The target was the GTP-binding protein Era from Rhodobacterales. The sequence used, which may represent a single domain, was: MAARLTTDLWVRAYLKRLELANIPGYVTAHGQQSSGAVLVKCARLDGTAQSYERRIDLMTGASAWMLLHDGPEAEVDASIAKQRSFDPDLWVIEIESRDGRTLLDEEGLSD

The starting design was a helical minibinder of 89 residues: PSRRERYEQLGKEFLDVMRELKREGADPEDARVLRRLFGWAMHALEIEDERVRRRQALAYVDAMEKIASKGGYEEFLEFLEKMRRVIRA

Backbone model:
Amino acid sequence: MAARLTTDLWVRAYLKRLELANIPGYVTAHGQQSSGAVLVKCARLDGTAQSYERRIDLMTGASAWMLLHDGPEAEVDASIAKQRSFDPDLWVIEIESRDGRTLLDEEGLSD
Amino acid sequence: PSRRERYEQLGKEFLDVMRELKREGADPEDARVLRRLFGWAMHALEIEDERVRRRQALAYVDAMEKIASKGGYEEFLEFLEKMRRVIRA
């Protein structure tokens, strides 16, 4: 078995899941197609946002979506821009979700 | 210079050293991982608790050093030693 989803295919699948759940989602920064990391910005539409990135915990080796920032949207945006300045291969997906649903805990997206 | 100014300077130097790595033909996969790890380290440097900040940022530096040592990226290793000194100050 050789098939691993490239990052672009994972992103397409995620956007489809969002569409089916009626959550608007957009690619706001295009990263490296096959192996770029993914950051998800959840805009709560009340002036706040959260950012999540799937990271490997260097102490345990486990991967998980990690909450990186939670607060005023401008501060989250600044944090994202800073991270992209060091890692231009990073994909950024912005979703608009008033209740904070991201679907990142669902089967096929959580790992 | 302030702590924030020292961290900002690390970011500028990182970008310079990564351009040199690319110019020298470093493995593109190593470069991608180093950029990712550096971004994570810079995020860890935002932690207010000094003990936690130092521990987490240095763990990412250790991971970068392992990659750079295996790849023979000597200028990057020199940068990492400077980064350690800034984190520990």
């Amino acid at each position: 078995m050789a098939a691993r989803l490239t990052t672009d295919l994972w992103v397409r699948a995620y956007l489809k899941r969002l569409e089916l759940a009626n959550i608007p989602g957009y690619v706001t920064a295009h990263g490296q197609q096959s192996s770029g990391a993914v950051l998800v910005k959840c805009a709560r539409l009340d002036g706040t946002a959260q950012s999540y990135e799937r990271r490997i915990d260097l102490m345990t080796g486990a991967s998980a979506w990690m909450l990186l920032h939670d607060g005023p949207e401008a501060e989250v945006d600044a944090s994202i821009a800073k991270q992209r300045s060091f890692d231009p291969d990073l994909w950024v997906i912005e979703i608009e979700s008033r209740d904070g649903r991201t679907l990142l805990d669902e089967e096929g997206l959580s790992d | 210079p302030s702590r924030r100014e020292r961290y900002e300077q690390l970011g500028k130097e990182f970008l310079d050293v990564m351009r040199e790595l690319k110019r020298e033909g470093a493995d593109p996969e190593d470069a991608r991982v180093l950029r990712r790890l550096f971004g994570w380290a810079m995020h860890a440097l935002e932690i207010e608790d000094e003990r936690v900040r130092r521990r987490q940022a240095l763990a990412y530096v250790d991971a970068m050093e392992k990659i750079a040592s295996k790849g023979g990226y000597e200028e990057f290793l020199e940068f990492l030693e400077k980064m350690r000194r800034v984190i520990r100050a």

The site on the target comprised a strand surface (including E53, R55, L68 and H69), a helical segment bearing F86, and loops containing Q32 to A37, L58, and D87 to D89. The binder faced it mainly with its second helix. Each design was made from the best one so far, termed the template, and compared with it. All structures and binding outcomes described here were computed rather than measured.

The first design changed R to E at position 51, in the binder's third helix, where the arginine had no stable contact with the target. It was predicted to match the template, which was retained. The glutamate made no contact either, and although binder R35 ceased to touch target D87, the charge reversal appeared too remote to matter.

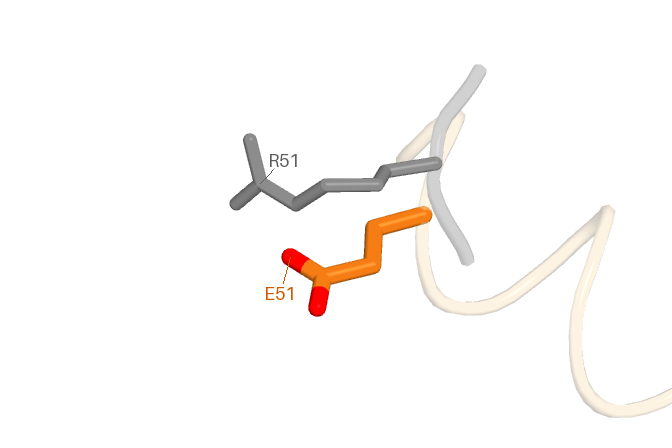
R to E at position 51, with the old side chain in gray and the new in orange; target residues, blue in other close-ups, are too distant to be drawn. These views use one predicted model apiece and draw its polar contacts as dashes; a bond that most other predictions lack is treated as absent in the text.

In the same helix, A was changed to G at position 57, where the alanine did not engage the target. Relative to the template, this did not alter the predicted association, and it was not kept. Glycine also stayed clear of the target, and its tendency to loosen helices had no apparent cost.

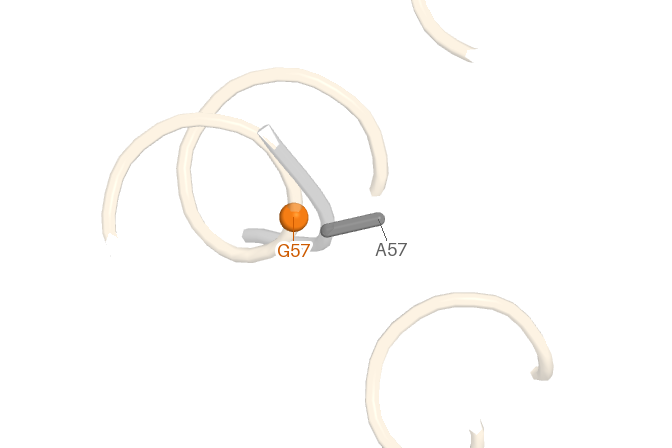
A to G at position 57, with no target residue near enough to be shown.

The next design changed L to M at position 37, a second-helix residue without a persistent target contact. There was reason to expect neither stronger nor weaker binding, so the template stood. Methionine found no partner, and binder R35 lost its packing against target D87 and P88 without evident penalty. The exchange of similar hydrophobic side chains was probably too mild to register.

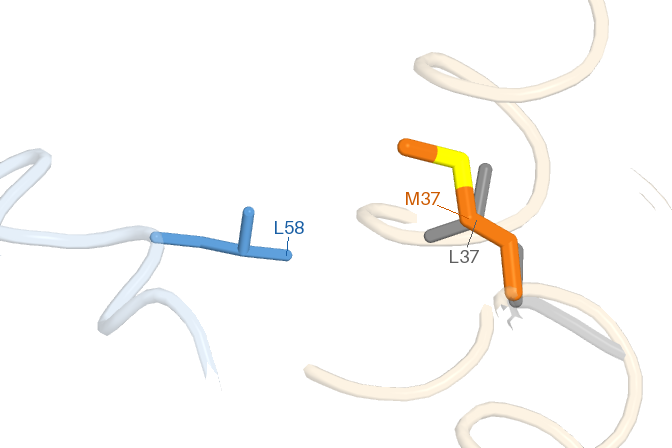
L to M at position 37, shown with target L58.

V was then changed to P at position 33, early in the second helix, where the valine had no lasting contact with the target. Given this change, the binder was predicted to bind better, and the design became the template. Proline itself made no steady contact, but binder H43 gained a hydrogen bond and packing with target R55. Because proline restricts the backbone, it may have adjusted how the helix lay across the site.

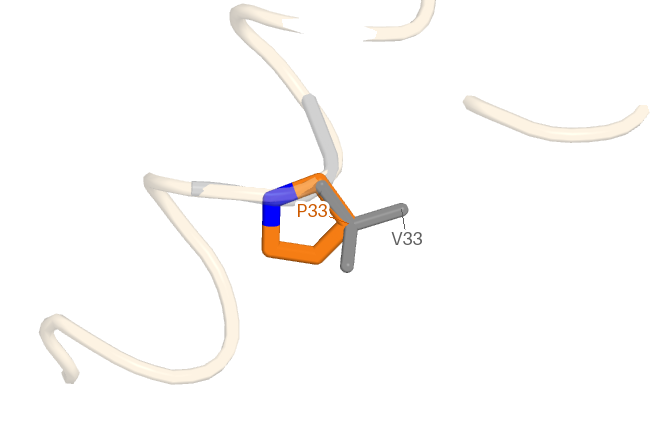
V to P at position 33, with no target residue within drawing distance.

Another design changed W to Q at position 40, where the tryptophan hydrogen-bonded to target E53 and lay against both E53 and R55. Judged against the template, the change conferred diminished predicted binding and was discarded. Glutamine kept only the packing with R55. The indole probably suited these strands because it offered a broad face and a hydrogen-bond donor in one rigid group.

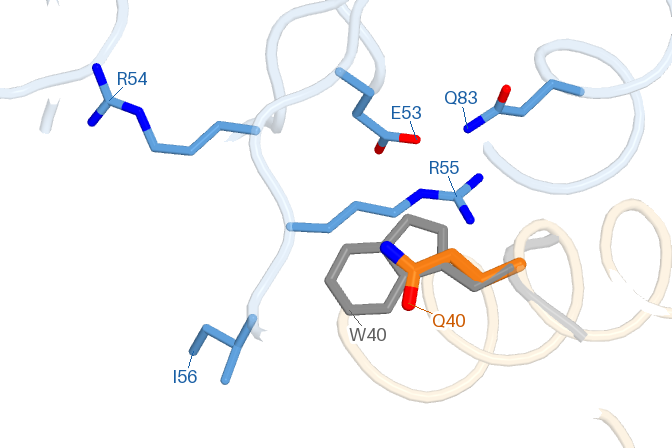
W to Q at position 40, shown with target E53, R54, R55, I56 and Q83.

The same change, W to Q at position 40, was next combined with G to F at position 39. The glycine only grazed target F86, while the tryptophan held target E53 and R55. The modelled interface was far worse than that of the template, and the pair was rejected. The binder could not be placed reliably on the target. Since the glutamine alone had cost less, the bulky phenylalanine probably added a clash where the helix approached the target closely.

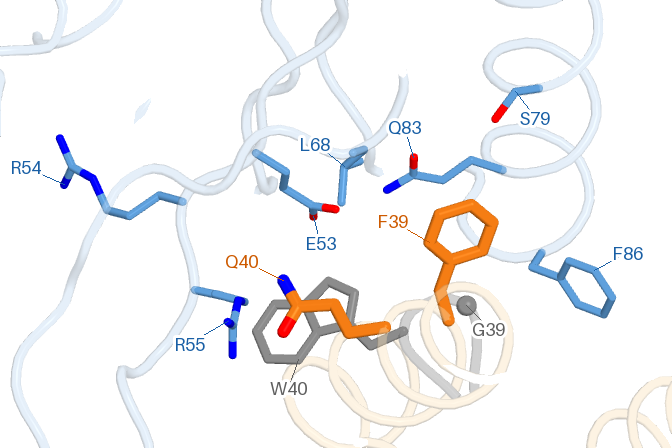
G to F at position 39 and W to Q at position 40, with target residues including E53, R55, Q83 and F86.

A further design changed L to K at position 15, in the first helix, and I to E at position 47, in a loop. The leucine rested on target F86, whereas the isoleucine had no regular partner on the target. This design was predicted to outperform the template, and both changes were carried forward. Binder K15 preserved the F86 contact and added packing and a hydrogen bond with target S85, while binder E47 remained unengaged. Lysine's hydrocarbon stem and polar tip offered a plausible explanation, but neither change was tested alone, so the gain could not be assigned.

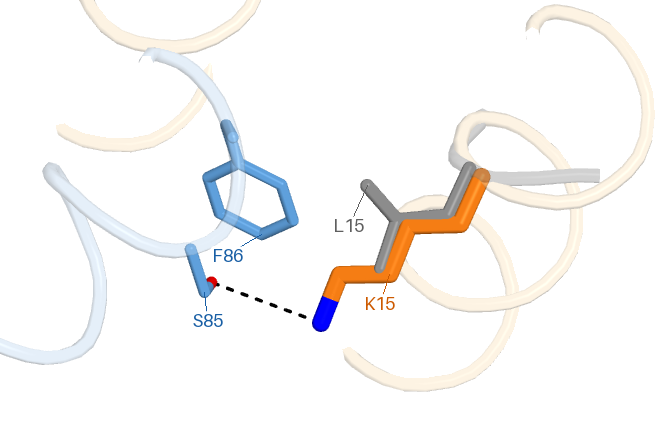
L to K at position 15, shown with target S85 and F86.

Two second-helix changes followed, R to F at position 35 and R to M at position 36. Binder R35 formed a salt bridge with target D89 and lay against D87 and P88, and binder R36 hydrogen-bonded to the backbone of target S35 and touched A37. Relative to the template, the pair greatly weakened the predicted association and was dropped. No dependable bound arrangement emerged, presumably because nonpolar side chains could satisfy neither the acidic loop nor the target backbone.

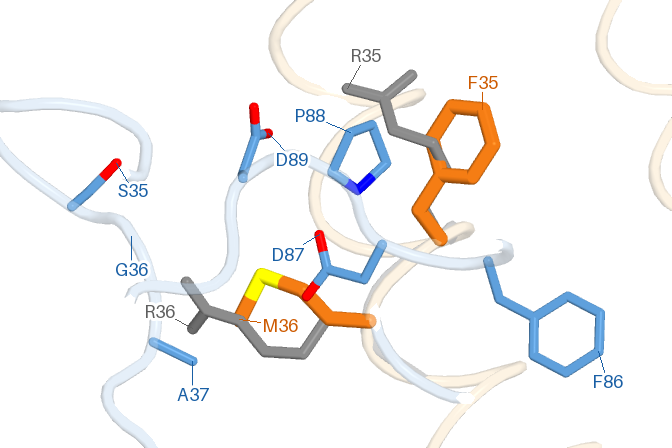
R to F at position 35 and R to M at position 36, overlaid on the template's pose, with target residues including S35, A37, D87, P88 and D89.

E was next changed to R at position 46, where the glutamate hydrogen-bonded to target H69. There was reason to expect much weaker binding, and the glutamate was retained. Arginine still touched H69 but made no hydrogen bond. Loss of that bond was a likely cause, perhaps compounded by placing a positive charge near target K82.

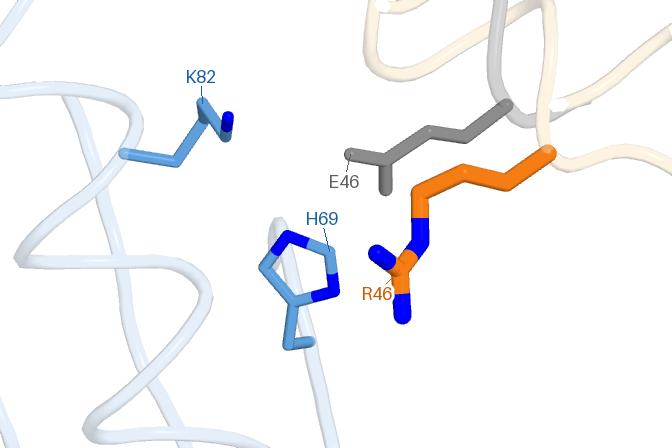
E to R at position 46, shown with target H69 and K82.

In the binder's fourth helix, K was changed to R at position 82, where the lysine lay away from the interface. With this change the binder was predicted to bind no differently, and the template was kept. Arginine likewise formed no stable contact, as might be expected of an exchange that preserved charge outside the site.

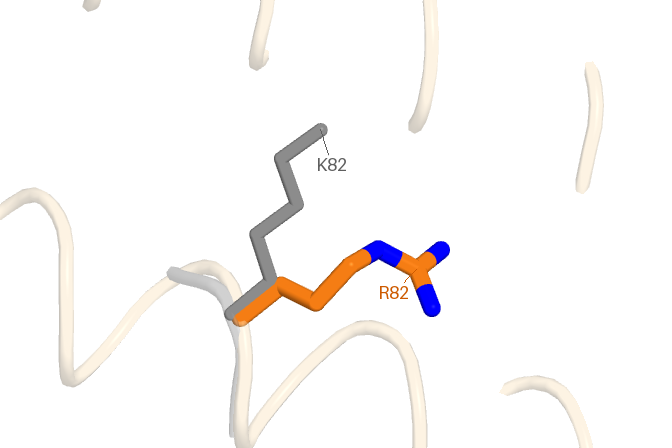
K to R at binder position 82, with no target residue close enough to appear.

The following design changed G to V at position 39, where the glycine made only glancing contact with target F86. Judged against the template, it conferred poorer predicted binding and was set aside. Valine packed against target Q83 and F86, and its neighbours rearranged. Binder R32 came to rest on target S35 instead of D89, and binder R35 gained a salt bridge to target D87. Binder R36 traded its bond to the target S35 backbone for a salt bridge to E53, and binder M42 lost target F86. The branched side chain seemed to wedge the helix out of position, at a cost the new contacts did not repay.

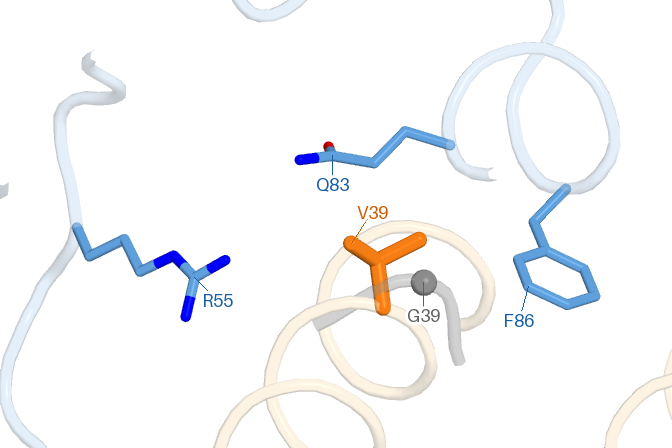
G to V at position 39, shown with target R55, Q83 and F86.

R to M at position 36 was then examined alone, replacing the arginine that bonded to the target S35 backbone and touched A37. The computed interface was much worse than the template's, and the change was not adopted. Methionine preserved the packing on A37 but not the hydrogen bond, which suggested that arginine's charged, hydrogen-bonding head was its important feature.

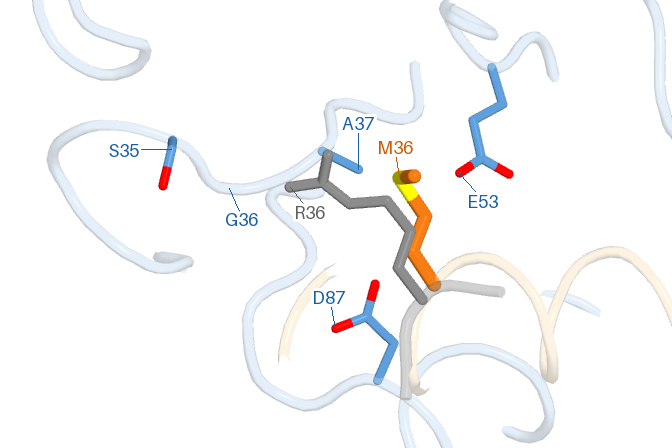
R to M at position 36, shown with target S35, G36, A37, E53 and D87.

Next, R was changed to L at position 35, where the arginine paired with target D89 and lay along D87 and P88. The design was predicted to underperform the template by a wide margin and was rejected. Its position on the target was too uncertain for contacts to be read. Leucine could offer packing but no charge, so the missing salt bridge was the probable cause.

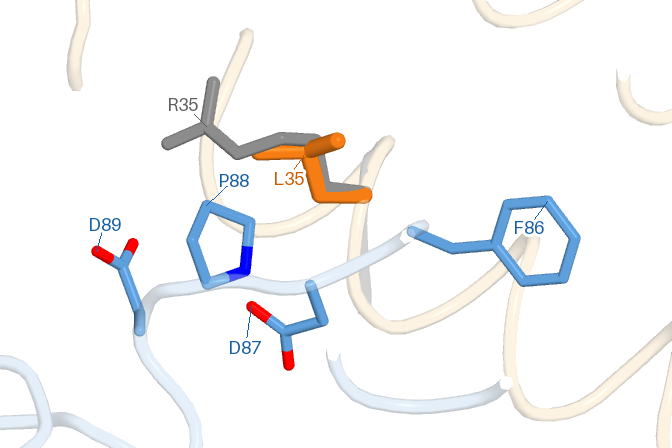
R to L at position 35, overlaid on the template's pose, with target F86, D87, P88 and D89.

H was changed to L at position 43, where the histidine packed against target R55 and L68 and hydrogen-bonded to R55 and the L68 backbone. Relative to the template, this sharply weakened the modelled association, and the histidine stayed. No trustworthy complex was obtained. The strand surface apparently called for a side chain that could hydrogen-bond as well as pack.

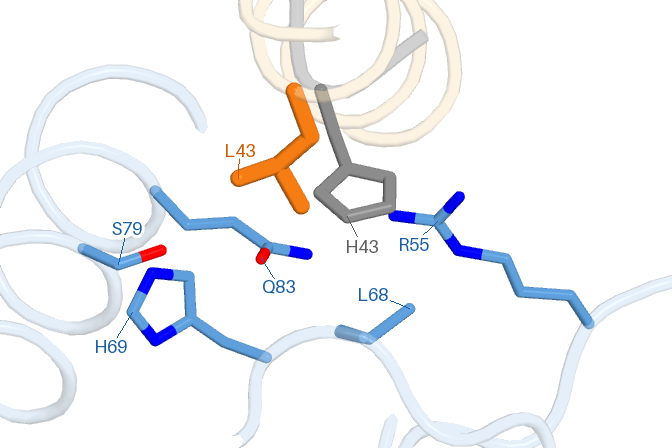
H to L at position 43, shown with target R55, L68, H69, S79 and Q83.

In the third helix, A was changed to K at position 59, where the alanine just brushed target L58. There was reason to expect far weaker binding, and the change was discarded. Lysine packed against L58, so the contacts alone did not explain the loss. A long, charged side chain may have been poorly accommodated beside this hydrophobic loop residue.

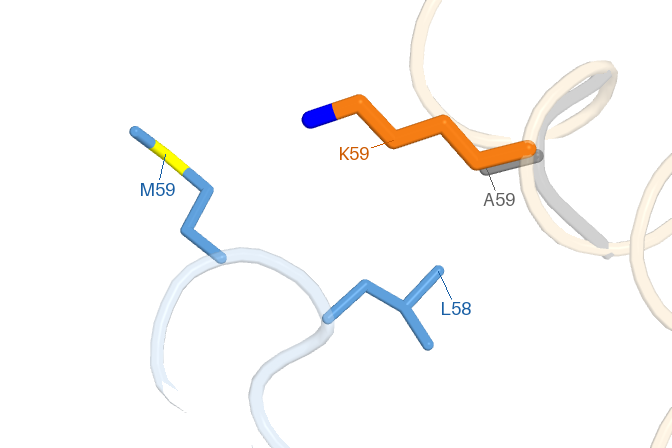
A to K at position 59, shown with target L58 and M59.

W to H at position 40 was then paired with H to L at position 43, altering the residues that together engaged target E53, R55 and L68. Given both changes, the binder was predicted to bind much worse, and neither was kept. The binding geometry again could not be defined. Because the leucine alone had produced such a result, the design said little about histidine at position 40.

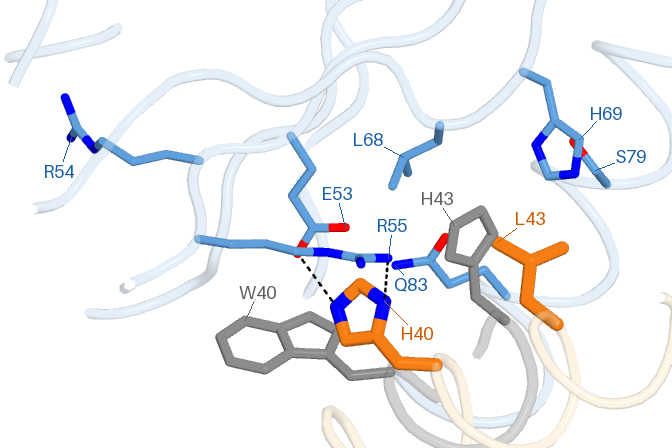
W to H at position 40 and H to L at position 43, with target residues including E53, R55, L68 and H69.

G was changed to A at position 39, where the glycine scarcely reached target F86. Judged against the template, this conferred greatly improved predicted binding, and the change was adopted. Alanine lightly touched target Q83, F86 and D87, contacts too slight to explain the gain by themselves. Its methyl group probably filled a space too small for valine or phenylalanine, and it may also have steadied the helix.

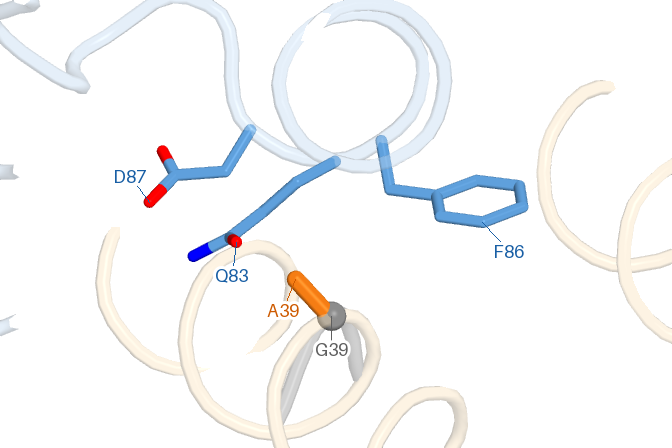
G to A at position 39, shown with target Q83, F86 and D87.

This design was the best overall, with a confidently modelled interface and far better predicted binding than the starting design. It carried L to K at position 15, V to P at position 33, G to A at position 39 and I to E at position 47. Its sequence was: PSRRERYEQLGKEFKDVMRELKREGADPEDARPLRRLFAWAMHALEEEDERVRRRQALAYVDAMEKIASKGGYEEFLEFLEKMRRVIRA

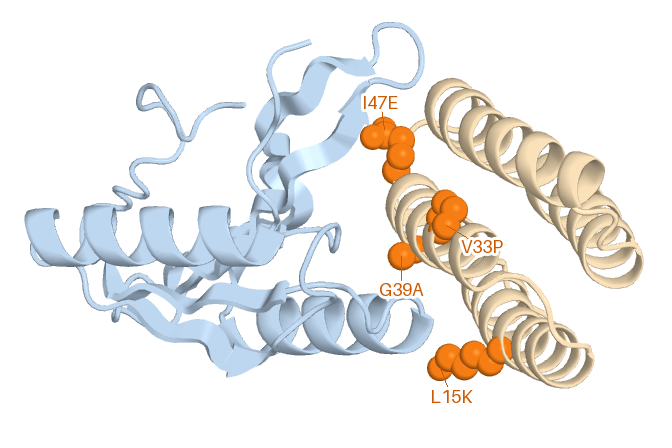
The whole final complex, with the target in pale blue, the binder in pale orange and the side chains that differ from the start as orange spheres.

Taken together, the predictions favored a binder whose second helix met the target's polar groups with specific partners. These were arginine at position 35 for target D89, arginine at 36 for the S35 backbone, tryptophan at 40 for E53 and R55, histidine at 43 for R55 and the L68 backbone, and glutamate at 46 for H69. Binder F14, F38 and M42 surrounded target F86, binder R32 paired with target D89, and binder Y60 covered target L58, although none of these positions was varied. At binder position 39 the predictions preferred alanine to both glycine and larger residues. They also favored proline at 33, and lysine at 15 together with glutamate at 47. They disfavored nonpolar replacements at binder positions 35, 36 and 43, glutamine at 40, arginine at 46, lysine at 59 and bulk at 39, even where a larger side chain brought new contacts.